Mutations in a minibinder against a Caldilineaceae DNA protection protein

The target was the DNA starvation/stationary phase protection protein from Caldilineaceae.

Target sequence: MATKTKERLQSTDVVKAMGMETDQAKGVVQILSRVLADIQVLYVKTLNYHWNIVGPAFYSIHELLEEQYNALKQAGDQVAERIRMYGQPVIGSMKAFQAHATLQEKTEVQLLEIDSIQELADDHEAVVAALRQDITTCSEEYEDEGAADLLTALLQEHQKMAWMLRSIARS

Starting minibinder: QSLEERLEAFQQYLIDLLRKIAMAAEANGDDPNGGMSPREQFRRAMRIASPAYDELIAEELAASDDDDDSQ

This is the structural model for those sequences.
Amino acid sequence: MATKTKERLQSTDVVKAMGMETDQAKGVVQILSRVLADIQVLYVKTLNYHWNIVGPAFYSIHELLEEQYNALKQAGDQVAERIRMYGQPVIGSMKAFQAHATLQEKTEVQLLEIDSIQELADDHEAVVAALRQDITTCSEEYEDEGAADLLTALLQEHQKMAWMLRSIARS
Amino acid sequence: QSLEERLEAFQQYLIDLLRKIAMAAEANGDDPNGGMSPREQFRRAMRIASPAYDELIAEELAASDDDDDSQ
Repeated sequence: MATKTKERLQSTDVVKAMGMETDQAKGVVQILSRVLADIQVLYVKTLNYHWNIVGPAFYSIHELLEEQYNALKQAGDQVAERIRMYGQPVIGSMKAFQAHATLQEKTEVQLLEIDSIQELADDHEAVVAALRQDITTCSEEYEDEGAADLLTALLQEHQKMAWMLRSIARS
Repeated sequence: QSLEERLEAFQQYLIDLLRKIAMAAEANGDDPNGGMSPREQFRRAMRIASPAYDELIAEELAASDDDDDSQ
């Protein structure tokens, strides 16, 4: 009896302490789960380019892609930790990431020419476009400025990564 | 100059720098007798470019907030 009451203080009490209704928190977690899934797809795609890029400038591109997939790894962890702050479990399987993501995987096994990294920049820009809407939804519909601030930081990082990729592709 | 034009100019500078690093790597390989390897030169270029990009973006956001485009 007392043990069950103690365990149920976890999620509901955390959400109330944040000044949120349970339905608002679930709405934010749905957004964060999609964002996390897209980050994971983009992480794997960045690894694919890192492993398979060819061409005379590959050292510069190889180094950038390594820095970027490490940044994506850290970004994913930040989103997952935020989901846990709402007392909710985090999706954590390839199947769950595929089910939630909006980005398309690159499924062909092939070597990749340098100018094809513009496709990766396109993915980052698609994430930016979705994040703009997510920021507004979190701030205005769910009244969750903490989530909106996190998503704004992610938006800026994706814009920078896309900018760097296009700079190299055009070099 | 607009901030967009400044971002494009900075991007062109970065493109040119990365080209020079790549060309040096092809010509000399990995023999940095007392100098930086191409990998280290790339890392330094990105370390310099990253905060410079952030400063230009911060200026663009500040100018957008202060700039009343009503004419």

All structures and changes in binding described here came from computation, not measurement.

The first variant, L7V/L14P, altered the binder's first helix, where L7 grazed target W163 and L14 lay against it. Computed binding went down sharply. No reliable pose emerged. Proline lacks a backbone amide hydrogen and probably disturbed the helix, although its effect was not separated from that of L7V.

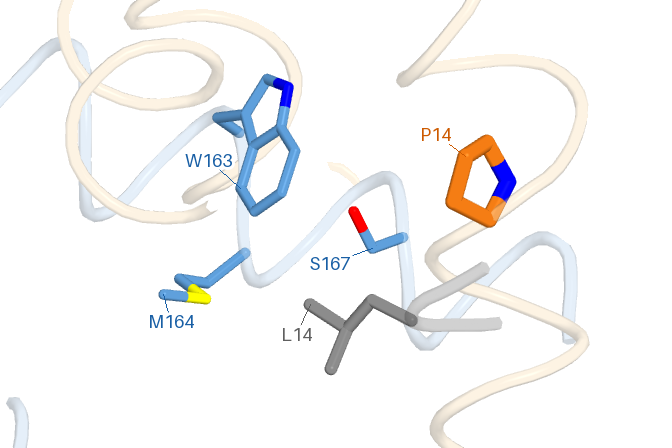
L14P on the earlier pose near target W163, M164 and S167, with the old side chain gray, the new one orange and target residues blue. These views use one predicted model apiece and draw its polar contacts as dashes; the text follows the consensus of the predictions, so the two can differ.

R43T shortened a second-helix arginine that only brushed target E63 and E67. Computed binding went down, and the binder could not be placed with confidence. Such light contacts did not explain the drop, and the starting design remained the incumbent.

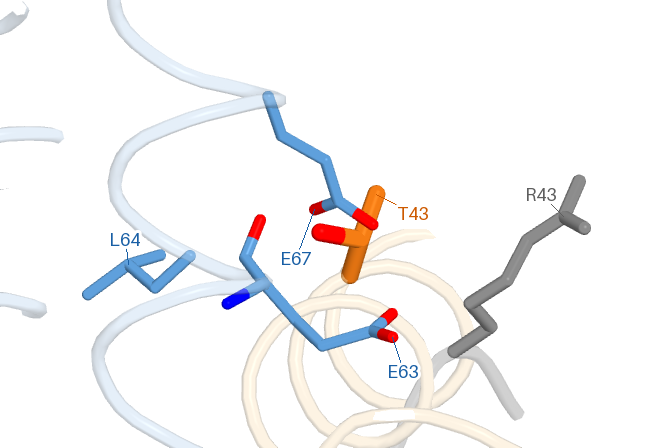
R43T on the earlier pose, near target E63, L64 and E67.

A22V enlarged a first-helix alanine that had no consistent contact with the target. Computed binding went up, making this the incumbent. V22 rested on target P56, while binder F42 gained contact with target A57 and binder M46 with target I168. Binder I15 and R39 lost their packing on target S171 and E63, respectively. The larger nonpolar side chain may have helped by reaching the target's loop and shifting the fit.

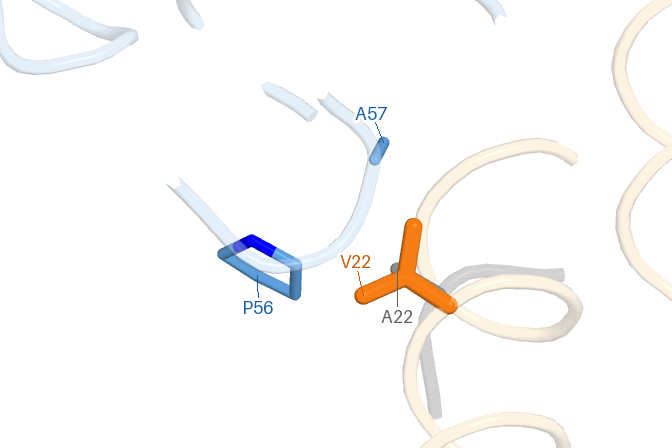
A22V beside target P56 and A57, with the old binder laid onto the new pose.

In L7I/S50Y, the residues replaced were L7, at the edge of target W163, and S50, whose side chain and backbone hydrogen-bonded to target K160. The result was a large fall in computed binding, with no dependable pose. A bulky tyrosine may not have fitted where the small serine approached K160.

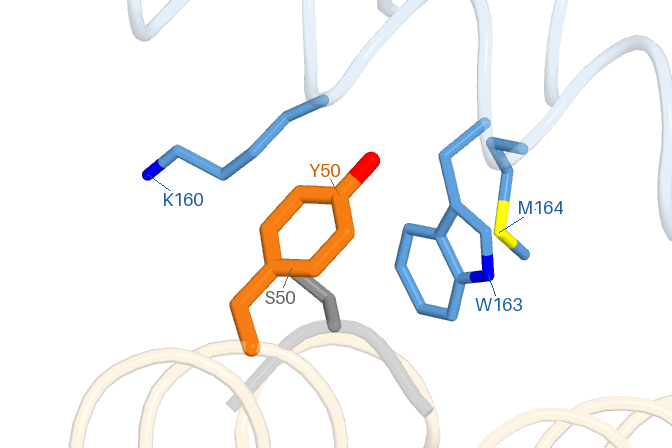
S50Y with target K160, W163 and M164.

Q12F/L18I/F42Y/A49M involved both helices. Q12 had no lasting target contact, L18 lay on target S171, F42 met target A57 and S60, and A49 skimmed target W163 and M164. Computed binding dropped steeply, and the complex became uncertain. Crowding by the added hydroxyl at 42 or the longer chain at 49 was plausible, but no mutation was isolated.

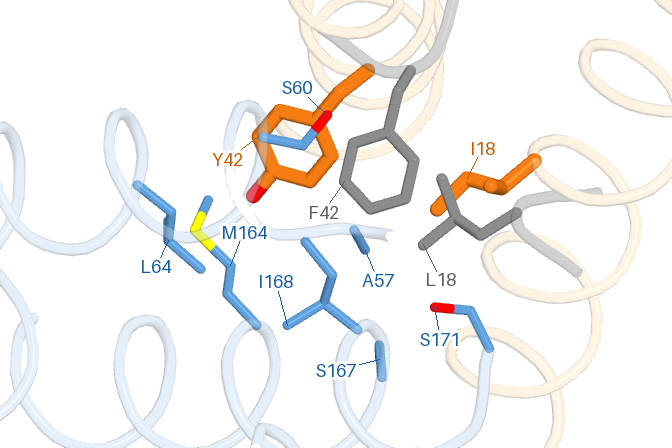
F42Y and L18I among target A57, S60, L64, I168 and S171.

L56I/A63R changed two second-helix residues, neither in steady contact with the target. Computed binding went up by a large margin, and both mutations were carried forward. The new residues also stayed off the target. Elsewhere, binder L7 gained a backbone hydrogen bond to target W163, and binder Q11 stopped packing against target S167. These small shifts did not account for so large a gain.

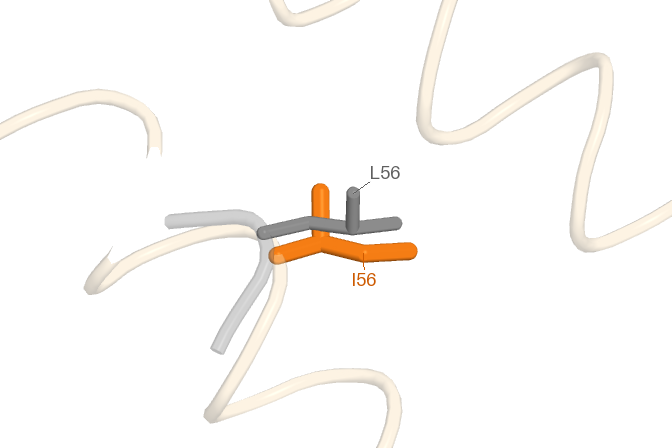
L56I, with no target residue close enough to be drawn.

Q12E/I15V/V22K/R39D came next. In the incumbent, Q12 and V22 made no persistent target contact, I15 lay against target S167 and R170, and R39 just reached target S60. Computed binding rose, and this variant became the incumbent. E12 formed a salt bridge with target R170, V15 kept the isoleucine's contacts, and K22 lay against target S171, hydrogen-bonding to its side chain and backbone. D39 sat against target A57 and Y59 and hydrogen-bonded to the backbone of Y59 and S60. Binder Q11 regained its packing on target S167 and added a hydrogen bond to target R170.

The chemistry suggested a better polar match at both ends of the site. S171 ended the target chain, where a lysine could complement the terminal carboxylate. Target Y59 and S60 lay near the start of a helix, where free backbone amides suit a short acidic side chain. No single mutation could be credited.

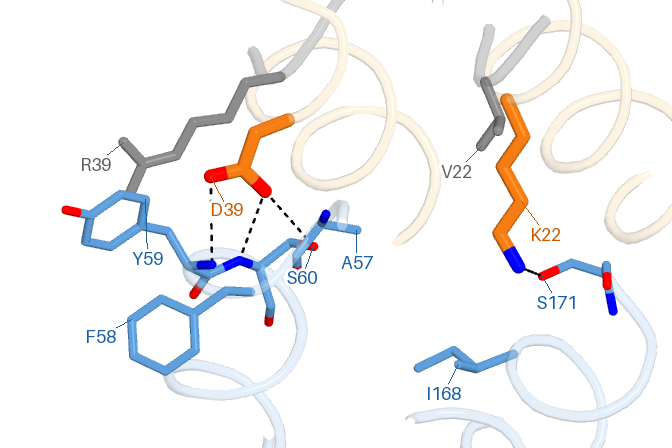
R39D and V22K with target A57, Y59, S60 and S171.

R43T was then tested on this incumbent, in which R43 lay against target S60 and E63 and formed a salt bridge with E63. Computed binding stayed about level, and the mutation was not kept. T43 rested on target Y59 and S60, but the salt bridge was gone, as were binder D39's backbone bonds to those two residues and its packing on Y59. The new packing may have offset these losses. Given the earlier drop, tolerance of threonine appeared to depend on the rest of the binder.

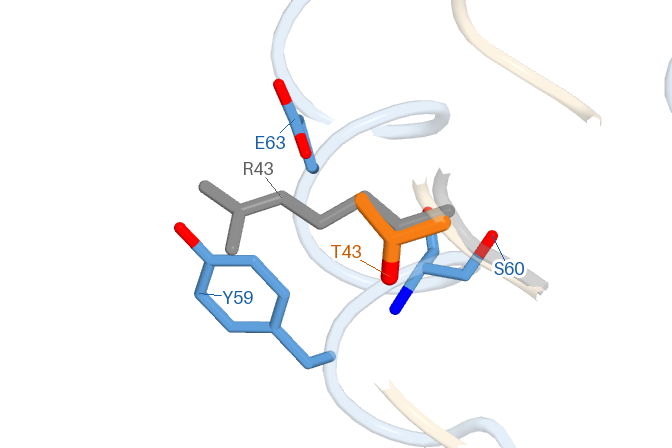
R43T beside target Y59, S60 and E63.

L7A/F10I/K22F/D39E replaced L7 and F10, both contacting target W163, together with K22, bonded to target S171, and D39, bonded to the target backbone at Y59 and S60. Computed binding went down heavily. No trustworthy arrangement was found. Phenylalanine could not supply the lysine's hydrogen bonds, and glutamate may have been too long to stand in for aspartate.

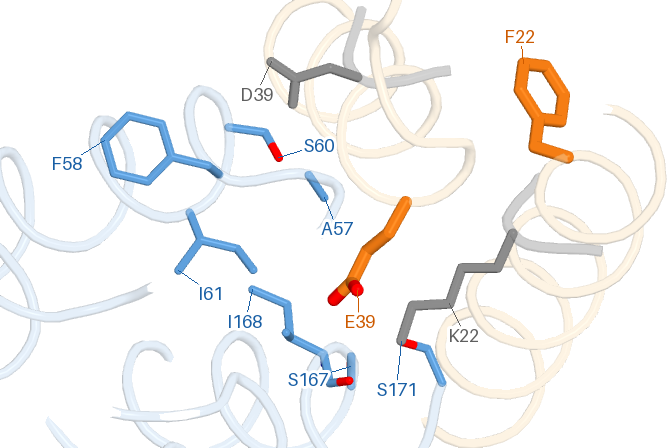
D39E and K22F on the earlier pose, near target A57, S60, I168 and S171.

K22G/R43T/M46T/R47K altered K22 at target S171, the two arginines paired with target E63, and M46, which covered target M164 and I168. A steep decline in computed binding followed, leaving the pose unresolved. Since R43T alone had been tolerated on this incumbent, the other mutations or their combination probably mattered more. Glycine removed the side chain at 22, and threonine offered less nonpolar reach at 46.

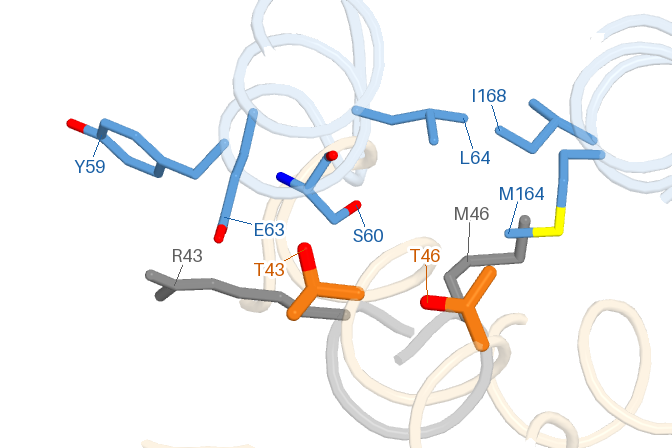
M46T and R43T on the earlier pose, near target S60, E63, M164 and I168.

For L18M/R47G/A49R/Y53I, the original contacts were L18 with target S171, R47 with target E63, A49 with target W163, and Y53 with target K160 and W163. Computed binding fell far below the incumbent's, and no clear placement was obtained. Arginine may have crowded the tryptophan and repelled K160, while glycine gave up a salt bridge and isoleucine an aromatic face.

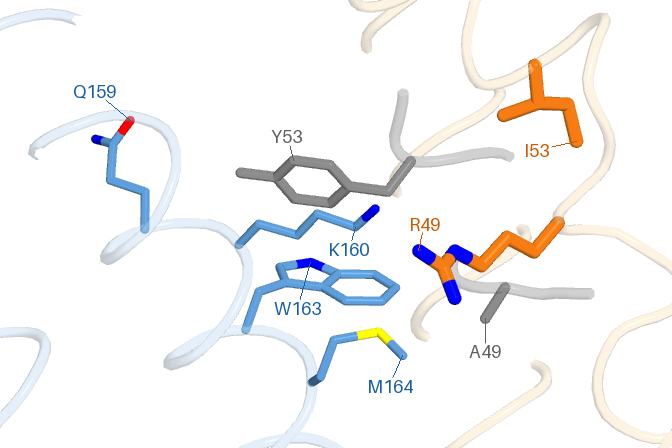
A49R and Y53I on the earlier pose, near target K160, W163 and M164.

E8K/E12M/L14A/K22R was confined to the first helix. E8 grazed target R170, E12 formed a salt bridge with it, L14 lay on target W163 and S167, and K22 bonded to target S171. Computed binding went down greatly, without a credible pose. Likely contributors were the exchange of negative for positive charge near R170 and the reduced cover over W163.

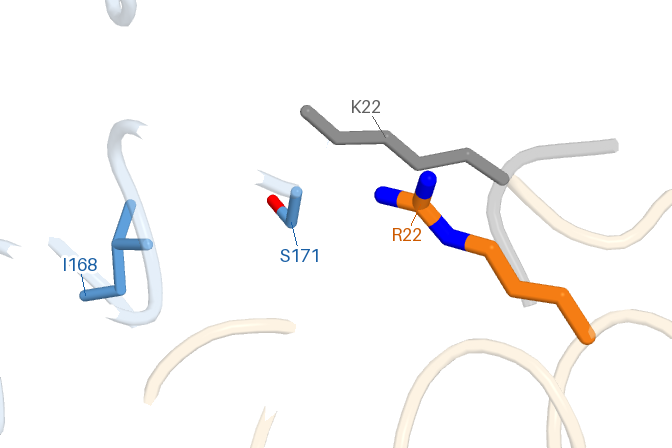
K22R on the earlier pose, beside target I168 and S171.

R43T/M46L changed the arginine against target S60 and E63 and the methionine over target M164 and I168. Computed binding barely moved, so the incumbent stood. T43 touched only S60, while L46 kept both of the methionine's contacts. Binder D39 lost its bond to the target S60 backbone, and binder F42 its contact with target I168. Leucine seemed large and nonpolar enough to replace methionine here.

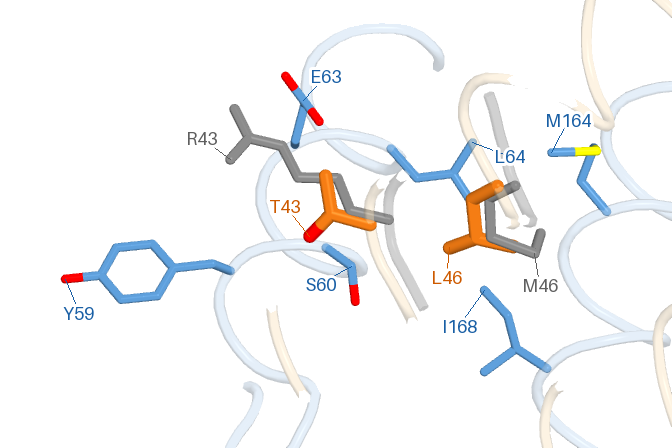
M46L and R43T with target S60, E63, M164 and I168.

F10H/R43T paired the same arginine replacement with a change to F10, which rested on target W163. This time computed binding went down sharply, and the binder's position was uncertain. Comparison with R43T alone implicated F10H, at least in this combination. The smaller, more polar histidine was probably a poorer partner for the tryptophan.

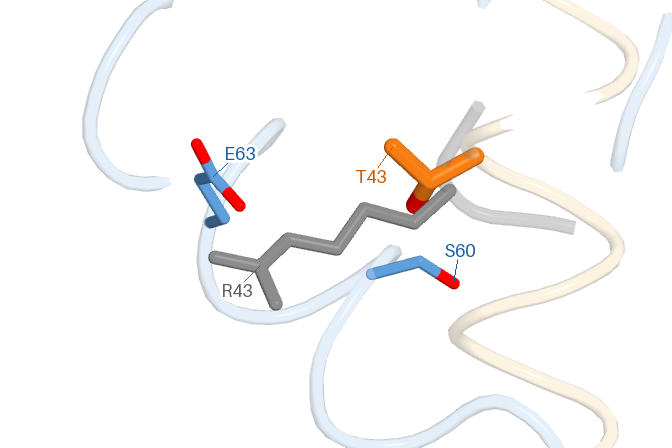
R43T on the earlier pose, beside target S60 and E63.

L7F/R19N/R43K/R47H replaced L7, with its backbone bond to target W163; R19, which bonded to the target R170 backbone and lay on S171; and both arginines at target E63. The drop in computed binding was large, and no convincing pose resulted. Asparagine may have been too short, and the mostly neutral histidine a weak partner for E63, but the cause was not isolated.

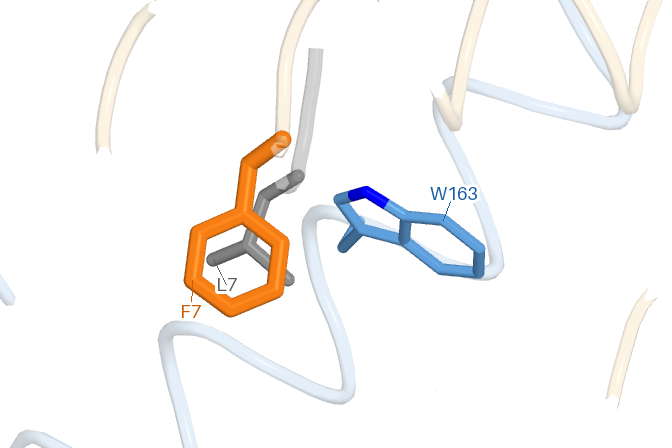
L7F on the earlier pose, beside target W163.

The best design overall differed from the start by Q12E/I15V/A22K/R39D/L56I/A63R. Its computed binding was far higher, and its interface was predicted with confidence.

Final minibinder: QSLEERLEAFQEYLVDLLRKIKMAAEANGDDPNGGMSPDEQFRRAMRIASPAYDEIIAEELARSDDDDDSQ

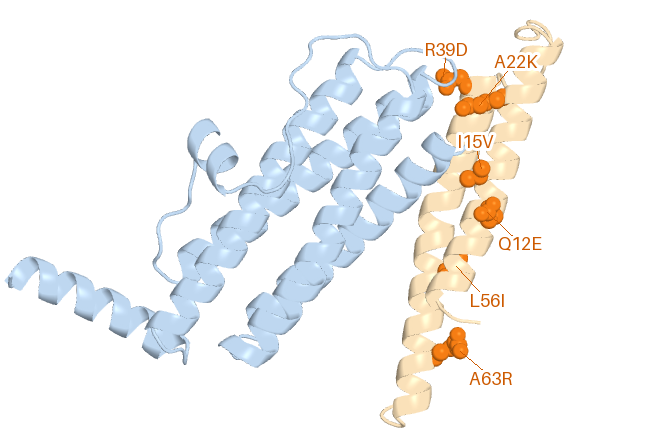
The final complex, with the target pale blue, the binder pale orange and side chains that differ from the start as orange spheres.

The predictions favored nonpolar cover for target W163, supplied by binder F10, L14, a small A49 and Y53, and a sizeable nonpolar residue at binder position 46, methionine or leucine, over target M164 and I168, with binder F42 alongside. Around this core they favored matched polar groups: binder Q11 and E12 at target R170, R19 and K22 at the target's chain end, D39 at the backbone of target Y59 and S60, R47 at target E63, and S50 and D54 at target K160. Binder R43 was replaceable only in some backgrounds, and the I56/R63 pair helped without steady target contact. The predictions disfavored variants that put proline or glycine in the helices, thinned the cover on W163, added bulk at binder positions 49 or 50, or removed several polar partners at once, although most of this evidence came from combined mutations.